User: How can a small helical binder grip a surface where acidic side chains lie among tyrosine, histidine and proline rings? Covering the rings sheds water, but burying a charge without a partner is costly. My target is a DUF6879 domain-containing protein from Actinomycetes.

Target sequence: MRWLAADEWRELFDGFHKDAFHLELRDSYGVAGEATRFGRWLAGERQPYEEVAAWFSDWTDKVRAATQAGKTIRRLRVVTEPISDYIAFEWHDTPHNVGAGEDVRWLSRHRLPADLTFPIEGNDFWLLDDAQVVVNHFHDDGRSRGKELITDPDVVAACARVRDLLWELATPHAEYEPVTA

Starting minibinder, 68 residues: MSKEEVKAKVEKSIAYFRRKAEEAGLGDPNVAKLKALARYGYYKRQAKKFNIDTSEMEKAYEEFMKKV

Computed backbone of the complex, before any changes:
């Protein structure tokens, strides 16, 4: 078991060569720095575009640099429909990811193959260059517990199989119409 | 999407951004910018896969984003 410090994660992500894939399986997260923005969103407020873009800029600058260099970043969001308030908030902000060059797709949880077994106990993960899995561990309330690096070839292969299967089922962000309550 | 479908979407996006620039001031500008950003990002990536020129679309997008 190898837990990553924040700077170790940044170094791994900054160093991927060809492809990065992120699987997101939760209907809510406790992302640091989002609590105020999400609270205002729930109250019906919409922040000016430029303020949100600035909030994203540390991430989107990295994404743009990678995708302009010809690398691929894919993100799959598996969600329960009707979508939660948190997922609606994420969906509203997802143009920032897409605009930076991420390939973002959505998959309703009811469309998951019935016989699918998720690797790594159904945790979210990054798969980097088909060689490194970075597991996102969460508390039940969605707050991060940390990131774990796994390079075991059997785990990597299982994650890659899930990625390939679900990616083909998923709907590109531009074509996704979320079901709301 | 086929290359032909992506070419058609790029052409439609040029018209979309030009029309939205002419409509600047109607509706919520933040929503308009987010919709444009997502559309631009998506079809730019699709066009790159097929080596389709996007310079006119990029120009139209940038003019819209400046007006709104």
């Amino acid at each position: 078991m190898r837990w990553l410090a924040a700077d170790e994660w940044r170094e791994l992500f900054d160093g991927f060569h060809k492809d990065a894939f992120h699987l997101e399986l939760r209907d809510s997260y406790g992302v640091a720095g989002e609590a105020t923005r999400f609270g205002r969103w729930l109250a019906g407020e919409r922040q000016p575009y430029e303020e949100v873009a600035a909030w994203f800029s540390d991430w989107t600058d990295k994404v743009r640099a990678a995708t302009q260099a010809g690398k691929t970043i894919r993100r799959l969001r598996v969600v329960t429909e009707p979508i939660s308030d948190y997922i609606a908030f994420e969906w509203h902000d997802t143009p920032h990811n897409v605009g930076a060059g991420e390939d973002v797709r959505w998959l309703s949880r009811h469309r998951l193959p019935a016989d699918l077994t998720f690797p790594i106990e159904g945790n979210d993960f990054w798969l980097l260059d088909d060689a490194q899995v970075v597991v996102n561990h969460f508390h039940d309330d969605g707050r991060s517990r940390g990131k774990e690096l796994i390079t075991d070839p059997d785990v990597v292969a299982a994650c890659a199989r899930v990625r390939d299967l679900l990616w083909e089922l998923a709907t590109p962000h531009a074509e996704y119409e979320p079901v709301t309550a | 999407m086929s290359k032909e479908e992506v070419k058609a979407k790029v052409e439609k996006s040029i018209a979309y951004f030009r029309r939205k620039a002419e409509e600047a001031g109607l509706g919520d500008p933040n929503v308009a910018k987010l919709k444009a950003l997502a559309r631009y990002g998506y079809y730019k990536r699709q066009a790159k896969k097929f080596n389709i020129d996007t310079s006119e679309m990029e120009k139209a997008y940038e003019e819209f984003m400046k007006k709104v």

Reply: The starting binder mainly uses helix 2, which lies across target Tyr49, His92 and Pro95 and forms salt bridges with target Glu50 and Asp103. All structures here are predicted, and every change in binding is a computational estimate rather than a measurement.

User: What happens with V31E and K35R?

Reply: Predicted binding is improved. Neither original helix 2 residue has a steady target contact. Glu31 now rests against target His92 and hydrogen-bonds to it, which a valine side chain cannot do, while Arg35 has no steady partner. The new bond is a plausible cause, though the replacements are not separated. Both enter the parent sequence, the best design so far, on which each step builds.

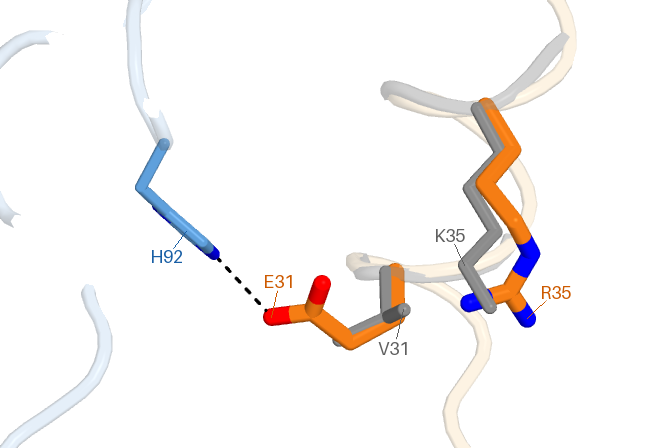
V31E and K35R near target His92, with old side chains gray, new ones orange and target residues blue. In every panel, a dashed line is a polar contact in that particular model; a bond that most other predictions lack is treated as absent in the text.

User: What about K33L with K48L?

Reply: The predicted effect is strongly negative. In the parent's helix 2, Lys33 lies against target Tyr49 and pairs with Glu50, while Lys48 hydrogen-bonds to the backbone of target Thr67. Leucine can make neither polar contact, but the variant has no reliable pose to show which loss matters. Both lysines stay.

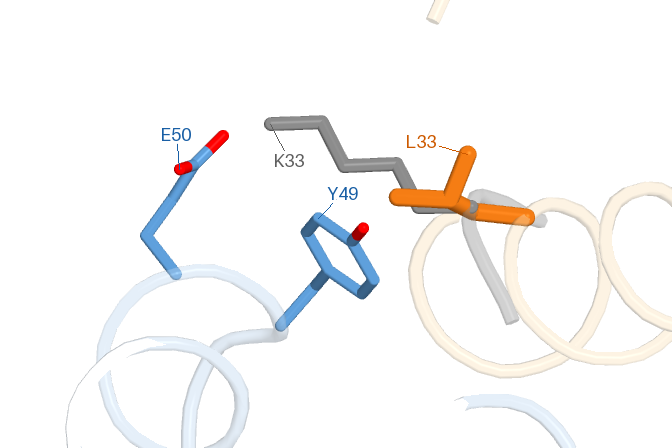
K33L beside target Tyr49 and Glu50.

User: And N30M?

Reply: Predicted binding is greatly reduced, so Asn30 stays. This helix 2 residue nestles against target Pro48 and Tyr49 and hydrogen-bonds to the Tyr49 backbone. The variant cannot be placed confidently, perhaps because methionine is longer and lacks the bonding amide.

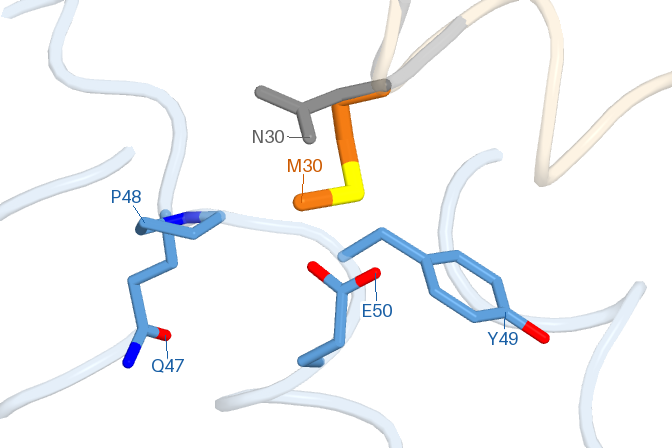
N30M overlaid on the parent pose, near target Pro48 and Tyr49.

User: How do A15E and L34K fare?

Reply: They are expected to enhance affinity, and both are kept. Position 15, in helix 1, has no steady target contact either way. In helix 2, Leu34 touches target Tyr49, His92, Pro95 and His96. Lys34 still meets Tyr49 and Pro95, but adds a hydrogen bond to the His92 backbone and a salt bridge with target Asp93. A hydrocarbon stem with a charged tip seems suited to this mixed patch.

Elsewhere, binder Arg35 now pairs with target Glu177, and binder Tyr43 engages target Ala174 and Glu175. Binder Leu37 loses target His96, and binder Arg45 loses target Asp103.

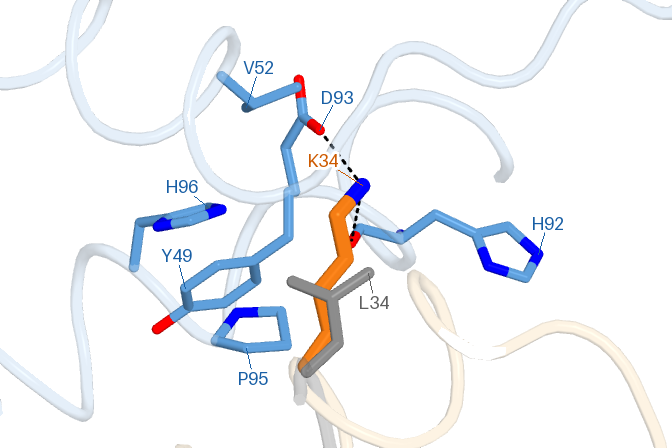
L34K among target Tyr49, His92, Asp93 and Pro95.

User: What do E31H and R45H do?

Reply: They sharply reduce predicted binding and are dropped. In the parent, Glu31 bonds to target His92, and Arg45, further along helix 2, bonds to the target backbone at Val98, Gly101 and Glu102. Histidine lacks arginine's reach and array of hydrogen-bond donors, but without a dependable pose, either replacement could be responsible.

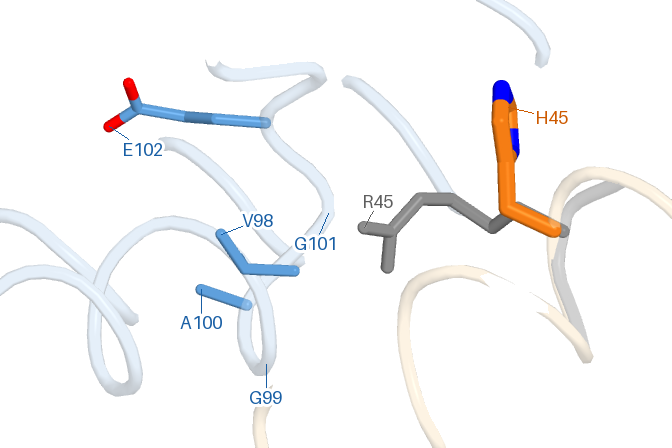
R45H overlaid on the parent pose, near target Val98, Gly101 and Glu102.

User: Suppose the step is K33Y with K34L.

Reply: Expected affinity falls steeply, and the parent sequence stands. Tyr33 only grazes target Tyr49 and loses the Glu50 bridge. Leu34 still covers target Tyr49 and Pro95 but gives up the bonds to His92 and Asp93. Binder Asn30 also loses its hold. New packing by binder Lys9, Arg35 and Arg39 apparently cannot compensate.

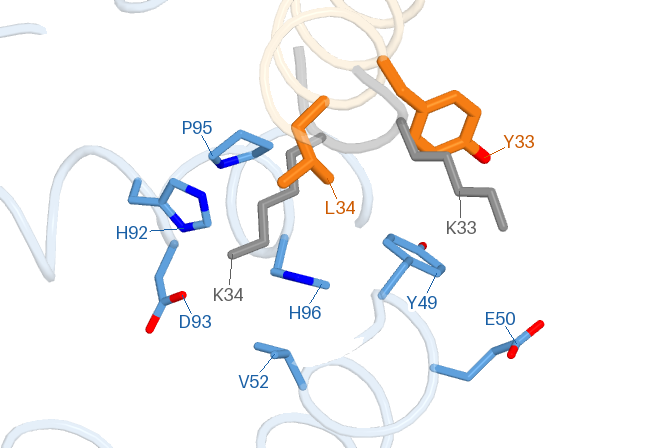
K33Y and K34L near target Tyr49, Glu50, Asp93 and Pro95.

User: What about G41S?

Reply: The predicted effect is positive, and Ser41 joins the parent sequence. Gly41 in helix 2 hardly reaches target Val98, whereas serine sits against it. Binder Lys34 also gains packing with target His92, while binder Leu37 loses target Pro95. Serine may fill a small gap, and replacing flexible glycine may steady the helix.

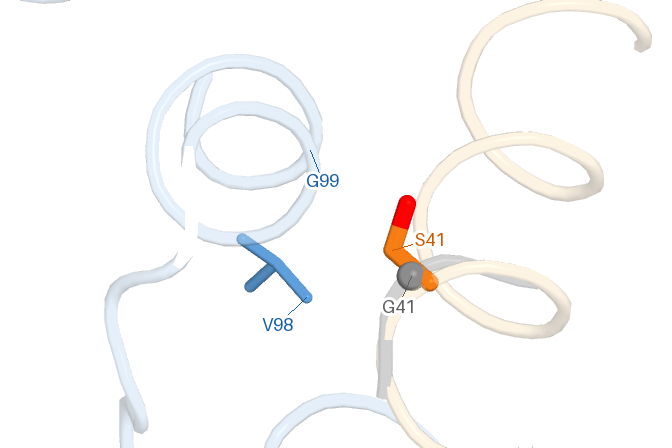
G41S beside target Val98 and Gly99.

User: And K9H with E31H?

Reply: Predicted binding is much reduced, so neither is kept. In the current parent, Lys9 in helix 1 forms a salt bridge with target Glu175, and Glu31 bonds to target His92. Mostly neutral histidines may reproduce these contacts poorly, though the variant's placement is too uncertain to tell.

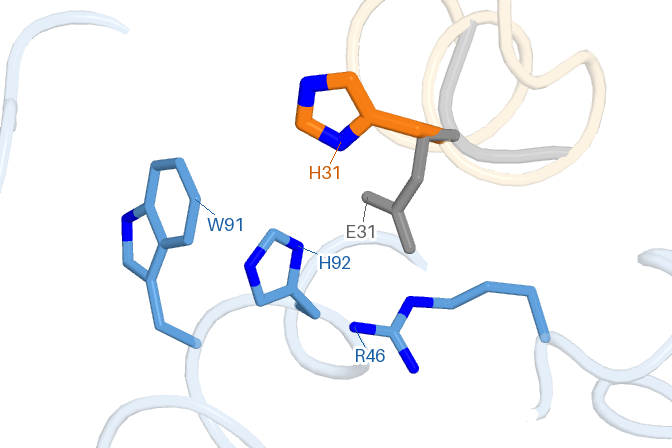
E31H overlaid on the parent pose, near target Arg46, Trp91 and His92.

User: What follows from K33G and R35Y?

Reply: The pair is expected to reduce affinity greatly and is discarded. Neither new residue holds a steady contact, so the bridges to target Glu50 and Glu177 disappear. Binder Asn30 and Lys34 also stop packing against target Tyr49, suggesting that this end of helix 2 loosens.

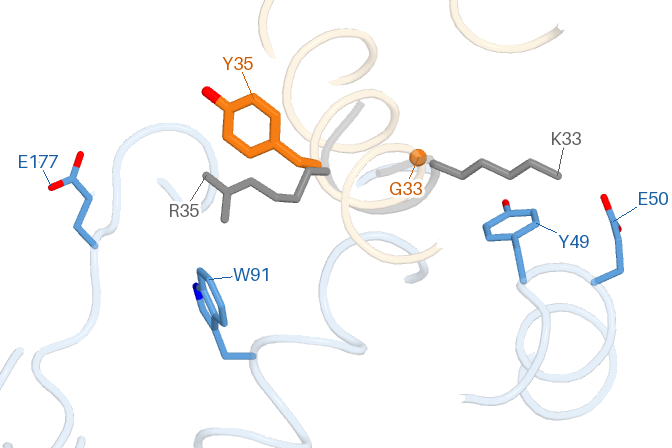
K33G and R35Y with target Tyr49, Glu50, Trp91 and Glu177.

User: How about K33R with K34M?

Reply: Predicted binding is reduced, and both lysines remain. Arg33 keeps the positive charge yet loses target Tyr49 and Glu50. Met34 lies against target Tyr49, Pro95 and His96 without lysine's bonds to His92 and Asp93. Charge alone may be insufficient at binder position 33, and packing alone at 34, but this step cannot separate the two.

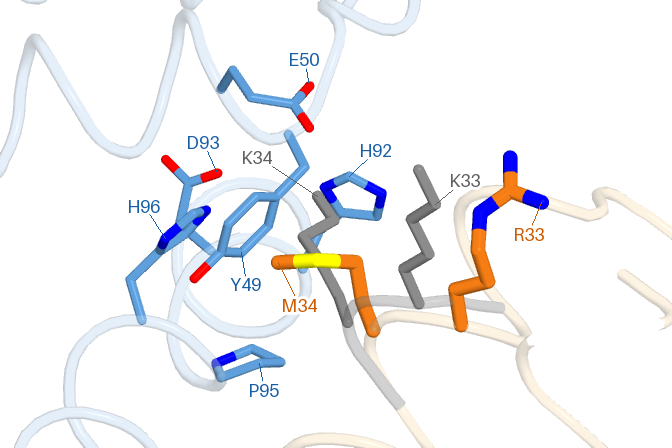
K33R and K34M near target Tyr49, Glu50, Asp93 and His96.

User: What do D28Y and Y43N bring?

Reply: A large drop in predicted binding, so neither carries forward. Asp28, in a binder loop, only brushes target Arg46. Tyr43 in helix 2 covers target Ala174 and hydrogen-bonds to Glu175. Asparagine may be too short for that role, or tyrosine may disturb the loop; no trustworthy pose settles it.

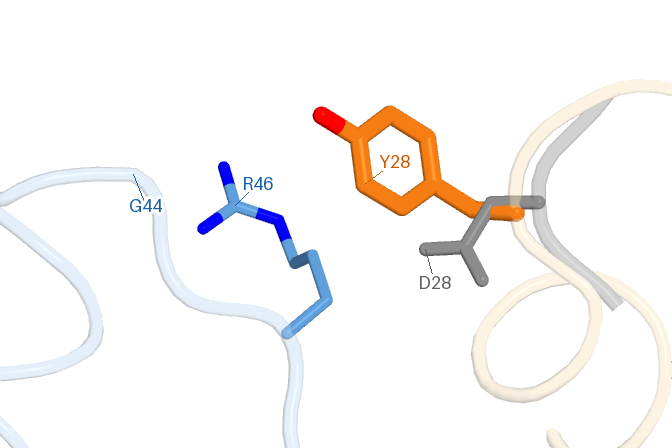
D28Y overlaid on the parent pose, near target Gly44 and Arg46.

User: And Y43R?

Reply: Its predicted effect is negative, so Tyr43 stays. Arginine turns the hydrogen bond with target Glu175 into a salt bridge but loses the packing against Ala174. The ring's fit appears to be worth more here than an added charge pair.

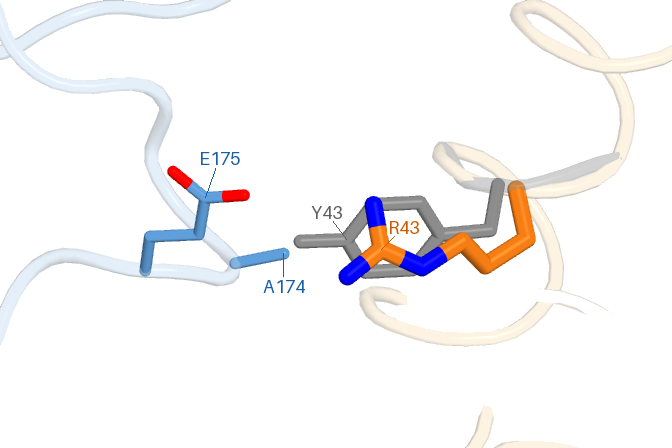
Y43R beside target Ala174 and Glu175.

User: What does K34I do?

Reply: It is expected to reduce affinity substantially, and Lys34 is retained. Isoleucine touches target Tyr49, Pro95 and His96 but cannot bond to the His92 backbone or Asp93. Binder Arg35 and Ala38 also lose target Glu177 and Val98, respectively. This lone replacement supports a role for lysine's charged tip, although isoleucine's branched shape may contribute.

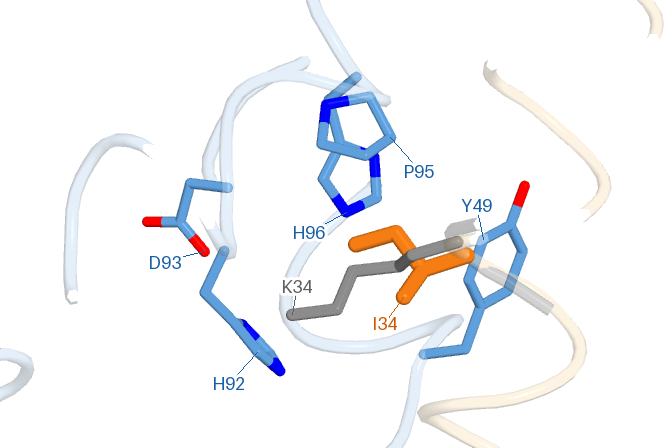
K34I among target Tyr49, His92, Asp93, Pro95 and His96.

User: What about R35T with Y42G?

Reply: The predicted effect is heavily negative, and the parent sequence holds. Thr35 loses the bridge to target Glu177. Tyr42 in helix 2 rests on target Pro172 and Ala174, whereas glycine merely skims target Val98. The missing charge, the missing ring and a more flexible helix could each play a part.

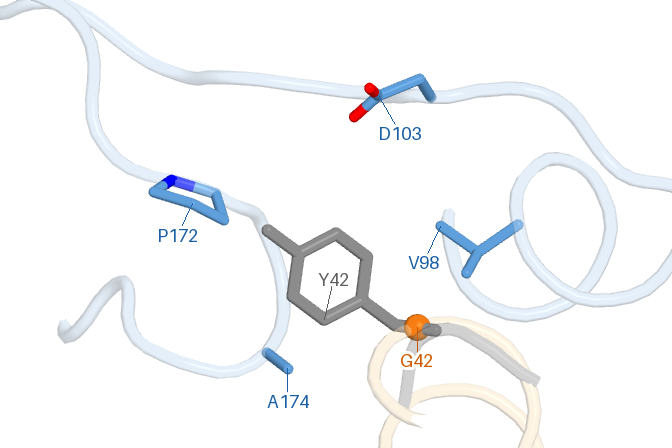
Y42G with target Val98, Pro172 and Ala174.

User: How does A8E fare?

Reply: Predicted binding is essentially unchanged. Neither alanine nor glutamate at this helix 1 position makes a steady target contact, which probably explains the indifference. Ala8 stays.

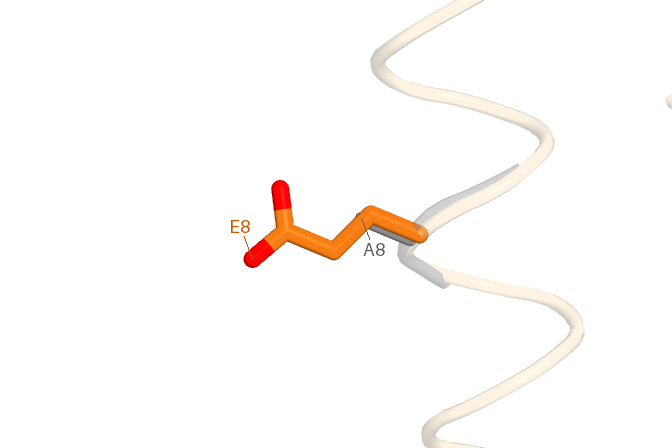
A8E, with no target residue close enough to be drawn.

User: And S41N with R45K?

Reply: Predicted binding is severely reduced, and both are set aside. In the parent, Ser41 fits against target Val98, while Arg45 touches target Gly101 and bonds to the Val98 and Glu102 backbone. Asparagine may crowd the gap, and lysine may not span both backbone sites. With no confident placement, either explanation is tentative.

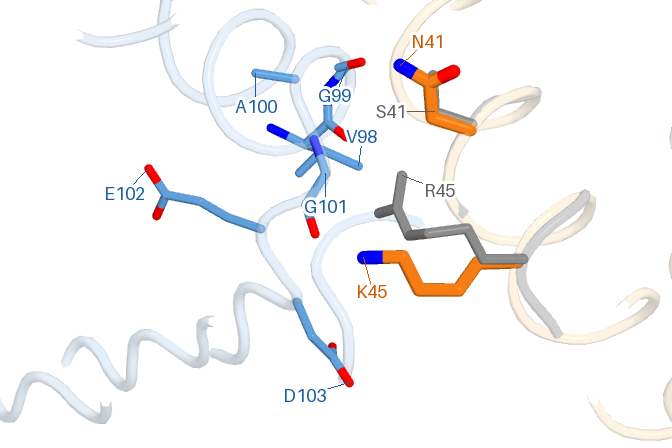
S41N and R45K overlaid on the parent pose, near target Val98, Gly101 and Glu102.

User: Which design is best overall?

Reply: The one carrying A15E, V31E, L34K, K35R and G41S. Its predicted binding is greatly improved over the start, and its interface is modelled with confidence.

Final sequence: MSKEEVKAKVEKSIEYFRRKAEEAGLGDPNEAKKRALARYSYYKRQAKKFNIDTSEMEKAYEEFMKKV

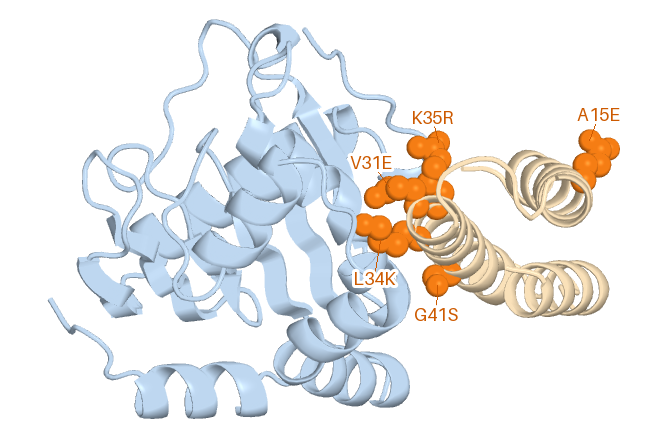
The final complex, with the target pale blue, the binder pale orange and side chains that differ from the start as orange spheres.

User: What does this target want from a binder?

Reply: The predictions favor a helix 2 whose side chains combine packing with polar bonds. Single replacements give the clearest support: Asn30 for target Pro48 and Tyr49, Lys34 for the rings around target Asp93 and its charge, small Ser41 against target Val98, and Tyr43 for target Ala174 and Glu175.

Paired replacements suggest, less firmly, keeping Glu31 for target His92, and Lys9, Lys33 and Arg35 for target Glu175, Glu50 and Glu177, respectively. The same goes for Tyr42 over target Pro172 and Arg45 along the target backbone. Binder Leu37 and Ala38 supply nonpolar packing, though no step tests them.

The predictions disfavor trading the polar contacts for purely hydrophobic side chains or removing the interface tyrosines. Even lysine and arginine should not be assumed interchangeable here, since reach and shape seem to matter alongside charge.